Mutating a nanobody against a DUF1876 domain-containing protein

The target was a DUF1876 domain-containing protein from Actinomycetes: MHTTTWSVEIFIGEHEDHTHAEARLTTAKSGRELSGEGTARRNPSDPDVPEIGDELATARALSDLAHKLLETAADDIGSMTHERVHLYR

The starting nanobody, numbered sequentially along the chain, was: QVQLQESGGGLVAAGGSLRLSCAASGNTFNILGTGWYRQAPGKERELVASINFVDITNYADSVKGRFTISRDNAKNTVYLAMASLKPEDTAVYYCAASEYYGTRSGLTREELYDYWGQGTQVTVSS

A model of the two together, with the target as the first chain:
């Protein structure tokens, strides 16, 4: 049995009624980096509860990162087979 | 980019029922709310019902008790069940989707809706 460790860092910026998050994946040995981004927009008529924006933006960033990682896998598979590969979320 | 497709409209007798569907496609993860609007000829488009990502709903007073909005996340579809239909419910019904999260205020303002369907005609005969 062998294991590999990857890391994801979440960076969150809060600006008025907007929250932006970046999820940055770093793979262990290769140091390959992928990032996903997400935002959250508060209805200006609602009270400001920053945790909600942070959670939504982060969820969106992680979803975007997951999609990009699937695309990377599809590209890697295609380069081995020289065929186009379709992935579905 | 999100596309919305309404279906289920048509002609129905007063007192009858219809169920409208709004199927979303594209990057739907960012949709945090969906609303149904309607526009009768010569009138401004008005909110009928809205539902957010935690199932908080809003209804126009004129449809409360008769219409029910619901969603099926597995199908990326929002429904409007319309019962006890009246001739004044005759309009083109539009599905709209928002990336704004609303909590206390709901998603009742038209400006908060980023994406719109083409509309489906509902006609209620007397």
């Amino acid at each position: 049995m062998h294991t590999t460790t990857w890391s994801v860092e979440i960076f969150i910026g809060e600006h008025e009624d907007h929250t932006h998050a970046e999820a940055r994946l770093t793979t262990a040995k290769s140091g390959r980096e992928l990032s996903g981004e997400g935002t959250a927009r508060r209805n200006p008529s609602d009270p400001d509860v920053p945790e909600i924006g942070d959670e939504l933006a982060t969820a969106r960033a992680l979803s975007d990162l997951a999609h990009k990682l699937l695309e990377t896998a599809a590209d890697d598979i295609g380069s081995m087979t020289h065929e186009r590969v379709h992935l579905y979320r | 980019q999100v596309q919305l497709q309404e279906s289920g409209g048509g002609l129905v007798a007063a007192g009858g029922s219809l169920r409208l569907s709004c199927a979303a496609s594209g990057n739907t993860f960012n949709i945090l709310g969906t609303g149904w609007y309607r526009q009768a000829p010569g009138k401004e488009r008005e909110l009928v019902a809205s539902i957010n990502f935690v199932d908080i709903t809003n209804y126009a007073d004129s449809v409360k008790g008769r219409f029910t909005i619901s969603r099926d996340n597995a199908k990326n579809t929002v429904y409007l069940a319309m019962a006890s239909l009246k001739p004044e419910d005759t309009a083109v019904y539009y599905c709209a989707a928002s990336e704004y999260y609303g909590t206390r205020s709901g998603l009742t303002r038209e400006e908060l809706y980023d994406y719109w369907g083409q509309g489906t005609q509902v006609t209620v005969s007397s």

All structures and binding outcomes here were predicted by computation, and none has been measured.

The first design put aspartate in place of Asn30 and tyrosine in place of Leu32 in the binder's CDR1, and tryptophan in place of Tyr101 in CDR3. Asn30 had hydrogen-bonded to target Arg60, which Leu32 also touched. Tyr101 had nestled among target Ala40, Arg41, Arg42, Ile52, Gly53 and Leu56, pairing its backbone with those of Arg41 and Asn43. Predicted binding moved downward from the starting nanobody, which remained the running best. No reliable complex emerged. Tryptophan may have fitted poorly, but the three effects could not be separated.

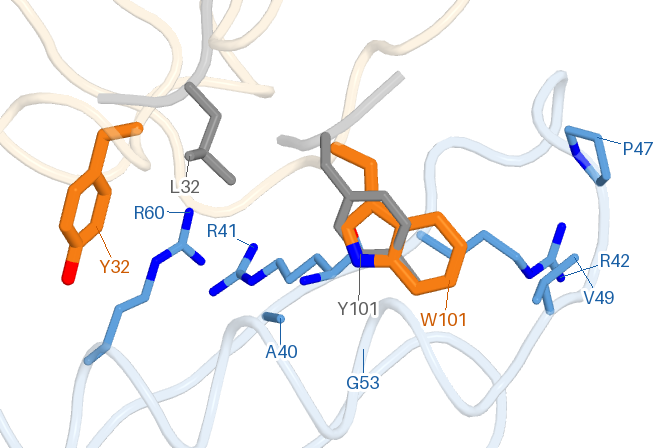
Tryptophan in place of Tyr101 and tyrosine in place of Leu32, with old side chains gray, new ones orange, and target residues, including Arg41 and Arg60, blue. Dashes in these pictures mark polar contacts in a single prediction; the text counts only contacts that most of the models share.

The next design had phenylalanine in place of Tyr101, arginine in place of Thr103 and aspartate in place of Ser105. Both Thr103 and Ser105 had hydrogen-bonded to Asp46 in a target loop, and Ser105 also to Ser45. The prediction was a worse binder, with no settled placement. Charge repulsion between Asp105 and target Asp46 was one possible cause.

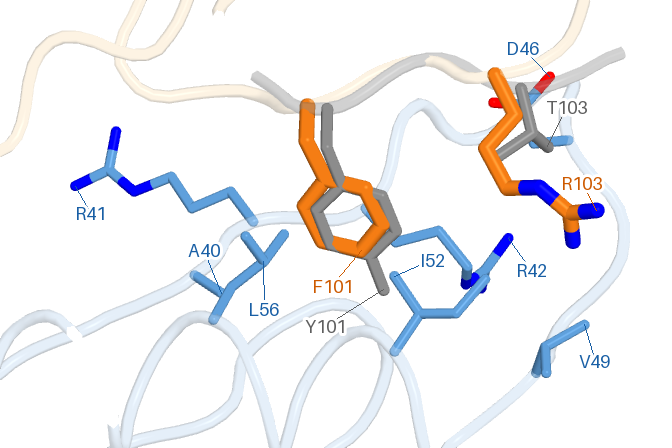
Phenylalanine in place of Tyr101 and arginine in place of Thr103, with target Arg41, Asp46 and Ile52.

Leucine in place of Tyr101 came with phenylalanine in place of Asn27, which had no stable target contact, and glutamate in place of Arg104, which grazed target Asp46 and Pro47. Together they hurt modelled binding and left the pose uncertain. Leucine may have been a poor match for the space around the flat tyrosine ring.

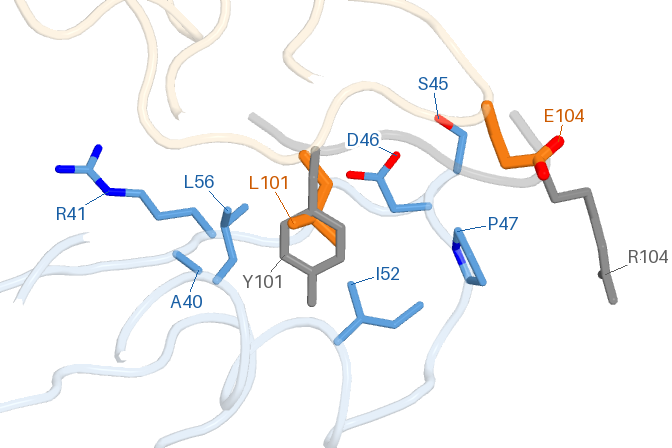
Leucine in place of Tyr101 and glutamate in place of Arg104, with target Arg41, Asp46 and Pro47.

Glutamine in place of Tyr100 changed only a CDR3 residue that lay against Arg41 on a target strand. It made for a worse predicted binder, without a dependable structure. This suggested that the tyrosine mattered, perhaps because its ring gave the arginine a well-fitted surface to rest on.

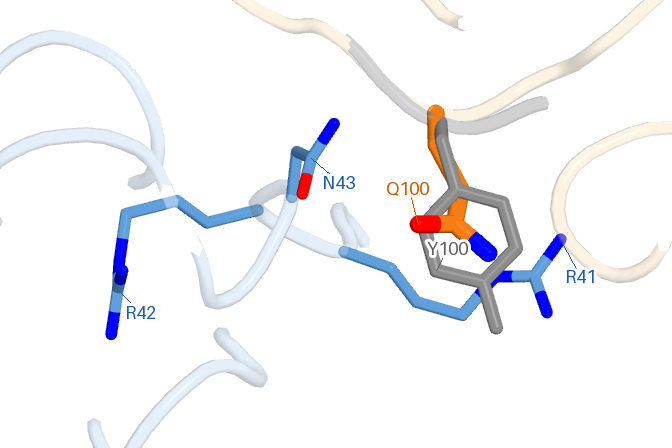
Glutamine in place of Tyr100, with target Arg41, Arg42 and Asn43.

Serine in place of Tyr101 and arginine in place of Ser105 altered the ring lodged between the target's strand and helix, and a contact with its Ser45 and Asp46. Computed affinity declined from the running best, and no clear binding mode appeared. Serine would probably have left much of the tyrosine's space empty.

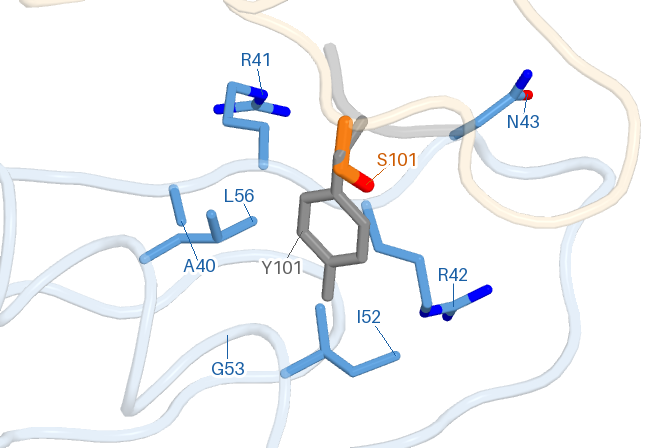
Serine in place of Tyr101, with target Arg41, Ile52 and Leu56.

Leucine in place of Phe29 changed a CDR1 residue resting on Arg60 and Ser63 of the target helix. Predicted binding held about level, and the mutation was not kept. Leucine still met Arg60 but no longer Ser63, so the ring's extra reach apparently added little.

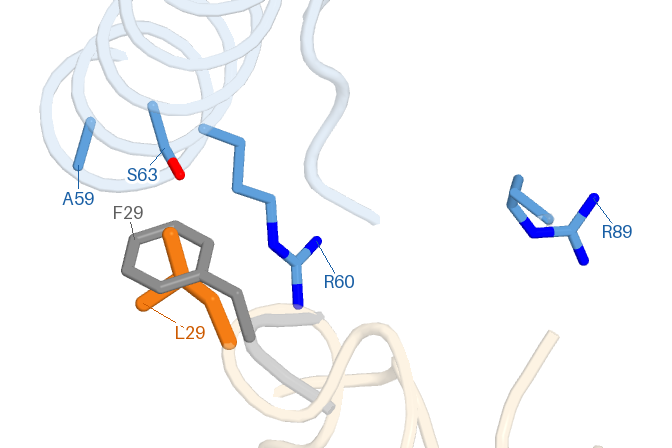
Leucine in place of Phe29, with target Ala59, Arg60 and Ser63.

Glutamine in place of Tyr101 was paired with tyrosine in place of Asp114, a CDR3 residue salt-bridged to target Arg41. Per the model, binding fell below the running best. The complex was too uncertain to interpret, and losing either the ring or the charge could have contributed.

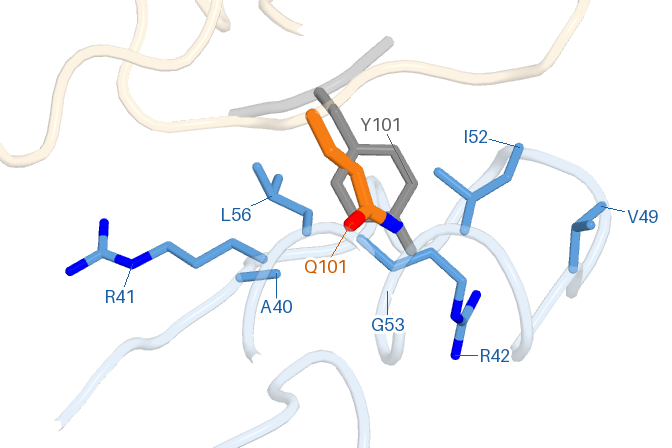
Glutamine in place of Tyr101, with target Arg41, Ile52 and Leu56.

Isoleucine in place of Tyr101 came with tyrosine in place of Leu112, which brushed target Asn43 and Pro44. The result was a weaker predicted binder with no trustworthy pose. Every replacement of Tyr101 so far had accompanied a decline, suggesting a specific fit, although none had been made alone.

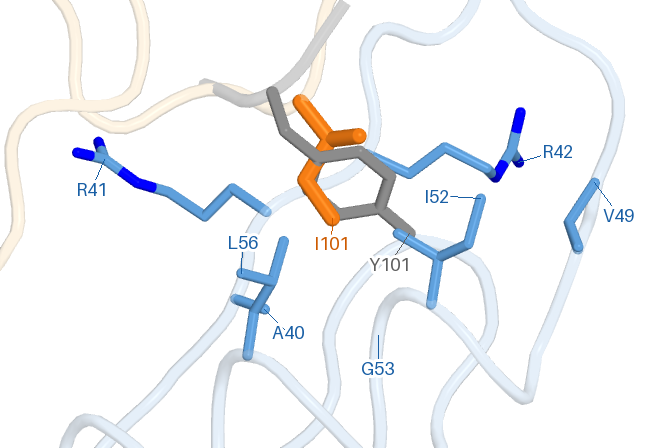
Isoleucine in place of Tyr101, with target Ala40, Ile52 and Gly53.

Valine in place of Asn30 and isoleucine in place of Phe53 changed two contacts with the target helix, the hydrogen bonding to Arg60 and CDR2's packing against Leu56. The pair hurt computed binding, and the nanobody could not be placed reliably. Isoleucine may have covered Leu56 less well, or valine may have suited the charged arginine poorly. The starting sequence was still the running best.

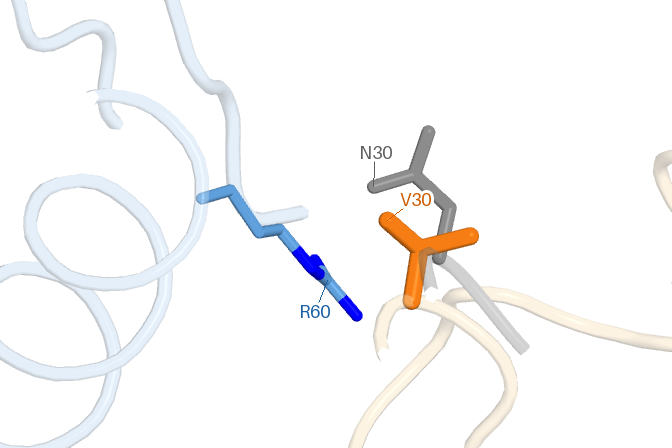
Valine in place of Asn30, with target Arg60.

The next design put tyrosine in place of Glu99, serine in place of Gly102 and leucine in place of Ser105, all in CDR3. Glu99 had formed a salt bridge with target Arg41, Gly102 had skimmed Asn43 and Asp46, and Ser105 had hydrogen-bonded to Ser45 and Asp46. This made for a better predicted binder, which became the running best. Tyr99 gave up the salt bridge but bonded through its backbone to target Arg60, and Ser102 bonded to Asp46. Leu105 kept the packing on Ser45 and the backbone bond to Asp46, while the side-chain bonds from binder positions 103 and 105 disappeared. Ser102 may have taken over as the aspartate's partner, though no mutation could be credited alone.

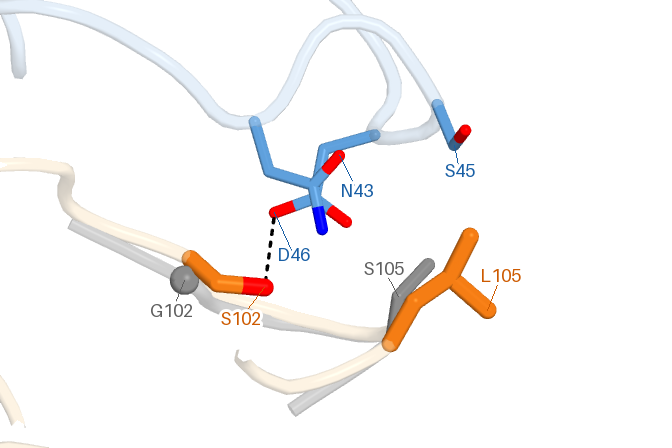
Leucine in place of Ser105 and serine in place of Gly102, with target Asn43, Ser45 and Asp46.

On that background came histidine in place of Tyr101, which now also hydrogen-bonded to the backbone of target Gly53, and isoleucine in place of Ser102, the partner of target Asp46. Predicted affinity dropped far below the running best, with no credible complex. Histidine probably could not match tyrosine's reach, and isoleucine had no hydroxyl to offer the aspartate.

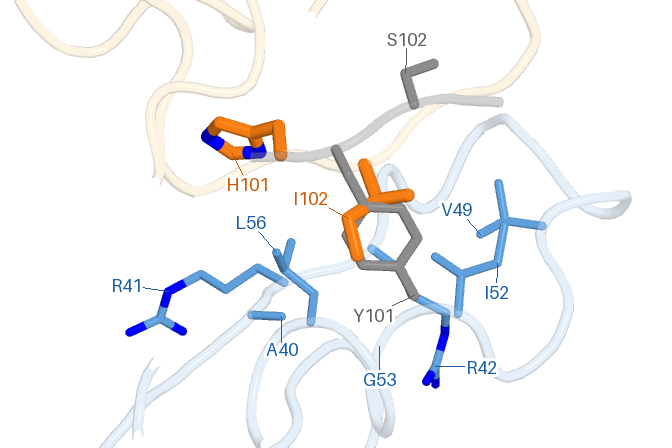
Histidine in place of Tyr101 and isoleucine in place of Ser102, with target Arg41, Ile52 and Gly53.

Another design combined aspartate in place of Ser98, aspartate in place of Tyr99 and tryptophan in place of Tyr100. Ser98 had made no lasting contact, Tyr99 had bonded to target Arg60, and Tyr100 had leaned on Arg41. Modelled binding worsened sharply, leaving no reliable contacts to explain why. Adjacent negative charges or the larger ring might have distorted CDR3.

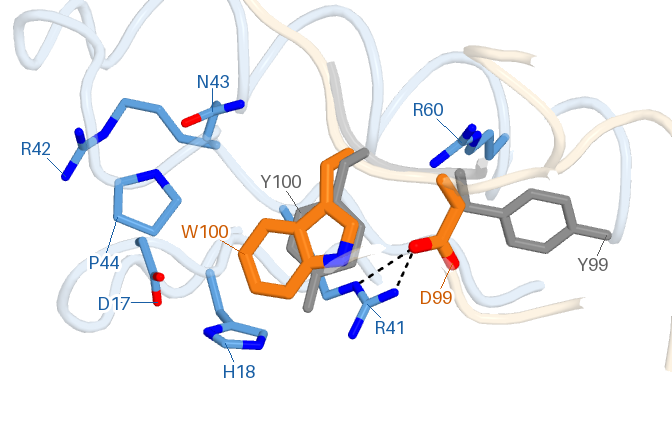
Tryptophan in place of Tyr100 and aspartate in place of Tyr99, with target Arg41, Asn43 and Arg60.

Isoleucine in place of Tyr100 and tyrosine in place of Ser102 changed the partners of target Arg41 and Asp46, respectively. Predicted binding moved steeply downward, and the pose was unresolved. Plausibly isoleucine could not reproduce the ring's packing, while tyrosine was too large for the serine's place.

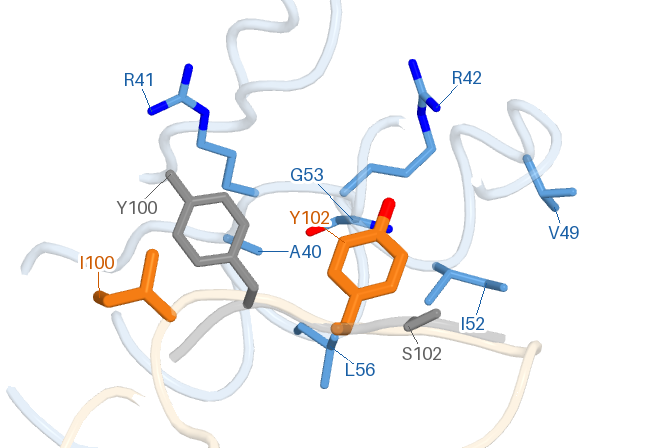
Tyrosine in place of Ser102 and isoleucine in place of Tyr100, with target Arg41, Val49 and Ile52.

Valine in place of Thr103 and phenylalanine in place of Arg104 came next. In the running best, both old residues bonded through their backbones to target Asp46, with Thr103 touching Ile52 and Arg104 touching Pro47. The prediction was a better binder, and both mutations were carried forward. Those contacts all survived, and Phe104 added packing against target Asp46 and Val49. The nonpolar patch of Pro47, Val49 and Ile52 seemed to prefer hydrophobic partners, and the backbone bonds did not require polar side chains.

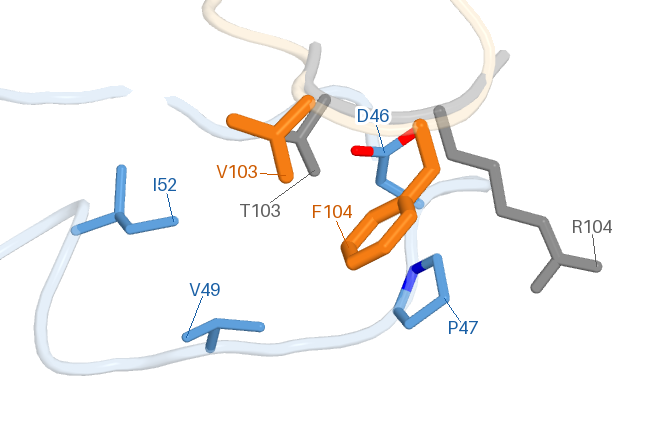
Phenylalanine in place of Arg104 and valine in place of Thr103, with target Asp46, Pro47, Val49 and Ile52.

Aspartate in place of Asn30 was then combined with threonine in place of Asn52 in CDR2. Asn30 had packed against and hydrogen-bonded to target Arg60, whereas Asn52 had no consistent contact. The pair helped predicted binding and joined the running best. Asp30 retained only the backbone bond to Arg60, and Thr52 found no regular partner. Elsewhere, binder Tyr99 gained hydrogen bonds to target Thr39 and packing on Arg41, while binder Asp114 lost its salt bridge. The benefit may have come from this resettling of CDR3, since contacts at the mutated positions did not explain it.

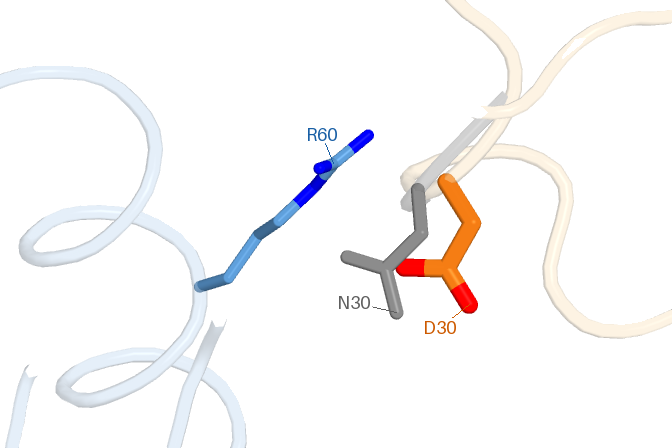
Aspartate in place of Asn30, with target Arg60.

The following design had valine in place of Leu32, which touched target Leu56 and Arg60, and lysine in place of Tyr99, which engaged Thr39, Arg41 and Arg60. It made for a worse binder in the model and was set aside. Val32 reached only Leu56. Lys99 kept the backbone bond to Arg60 but lost Thr39 and brought a positive charge close to Arg41, and binder Phe104 lost its packing on Asp46 and Val49. Repulsion and looser packing were both likely contributors.

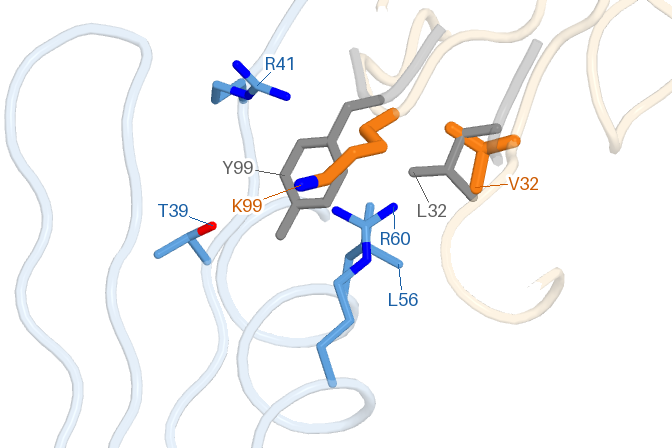
Lysine in place of Tyr99 and valine in place of Leu32, with target Thr39, Arg41, Leu56 and Arg60.

Proline in place of Ser102, the hydrogen-bond partner of target Asp46, was tried alone. Expected affinity showed a large decline, and no convincing complex formed. Proline removed the hydroxyl and restricted the backbone, either of which could have spoiled the fit.

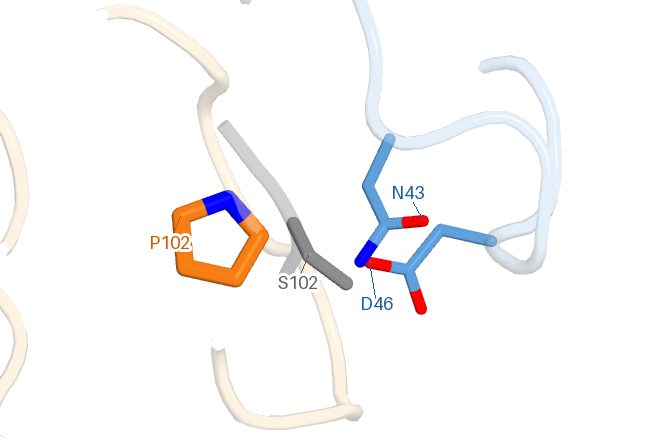
Proline in place of Ser102, with target Asn43 and Asp46.

Proline in place of Gly106 changed a CDR3 residue whose backbone bonded to target Asn43. Predicted binding improved, and the mutation was kept. The bond persisted, binder Ser102 gained a hydrogen bond and packing with Asn43, and binder Leu107 settled against that same residue. Proline probably stiffened the loop in a shape that suited the target.

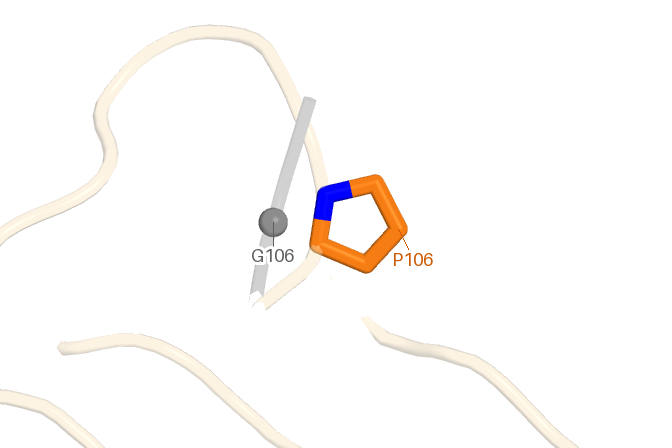
Proline in place of Gly106, with no target residue near enough to be drawn.

Glutamate in place of Ser102 altered a residue now hydrogen-bonded to both target Asn43 and Asp46. Per the model, binding fell far below the running best. Glu102 still touched Asn43 but made neither bond. Binder Pro106 and Leu107 lost their hold on Asn43, and Leu112 left target Pro44, although Leu105 gained packing on Asp46 and Arg109 a bond to Ser45. A longer, negative side chain beside the aspartate probably pushed the loop out of position.

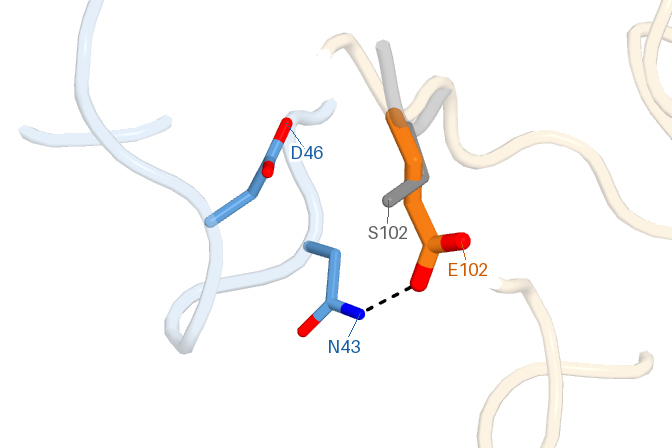
Glutamate in place of Ser102, with target Asn43 and Asp46.

The best design overall was the one that introduced Pro106, and it also carried Asp30, Thr52, Tyr99, Ser102, Val103, Phe104 and Leu105. It was predicted to bind far better than the starting nanobody, with a confidently modelled interface.

Its sequence was: QVQLQESGGGLVAAGGSLRLSCAASGNTFDILGTGWYRQAPGKERELVASITFVDITNYADSVKGRFTISRDNAKNTVYLAMASLKPEDTAVYYCAASYYYSVFLPLTREELYDYWGQGTQVTVSS

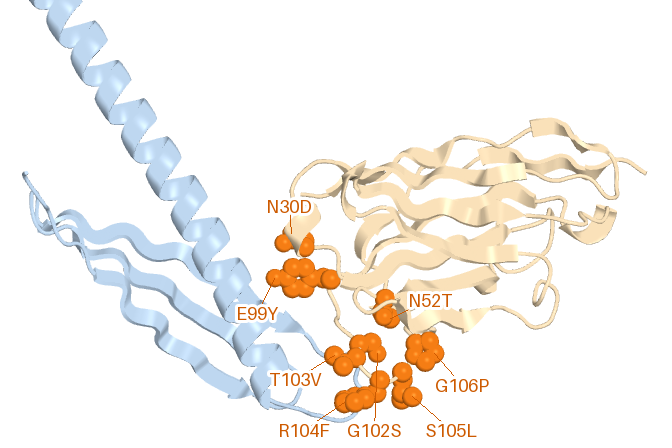
The whole final complex, with the target pale blue, the binder pale orange and side chains that differ from the start as orange spheres.

The predictions favored a binder whose CDR3 carried most of the interface. Along the target strand they favored three tyrosines, with Tyr99 bonding to Thr39, Tyr100 lying on Arg41, and Tyr101 pairing with the target backbone while reaching across to the helix. Facing target Asn43 and Asp46, they favored a small hydrogen-bonding serine at binder position 102, supported by proline at 106. Hydrophobic side chains at 103 to 105 appeared to suit target Ser45, Pro47, Val49 and Ile52, though these arrived only in combinations. Binder Phe29, Asp30, Leu32 and Phe53 covered the helix around target Leu56 and Arg60, with leucine tolerated at 29.

The predictions disfavored designs that replaced Tyr100 or Tyr101, even with other aromatics, put a bulky, acidic or proline residue at 102, or set a lysine beside target Arg41. Neither original salt bridge to Arg41 survived in the best design, whose modelled interface relied on close packing and well-placed hydrogen bonds.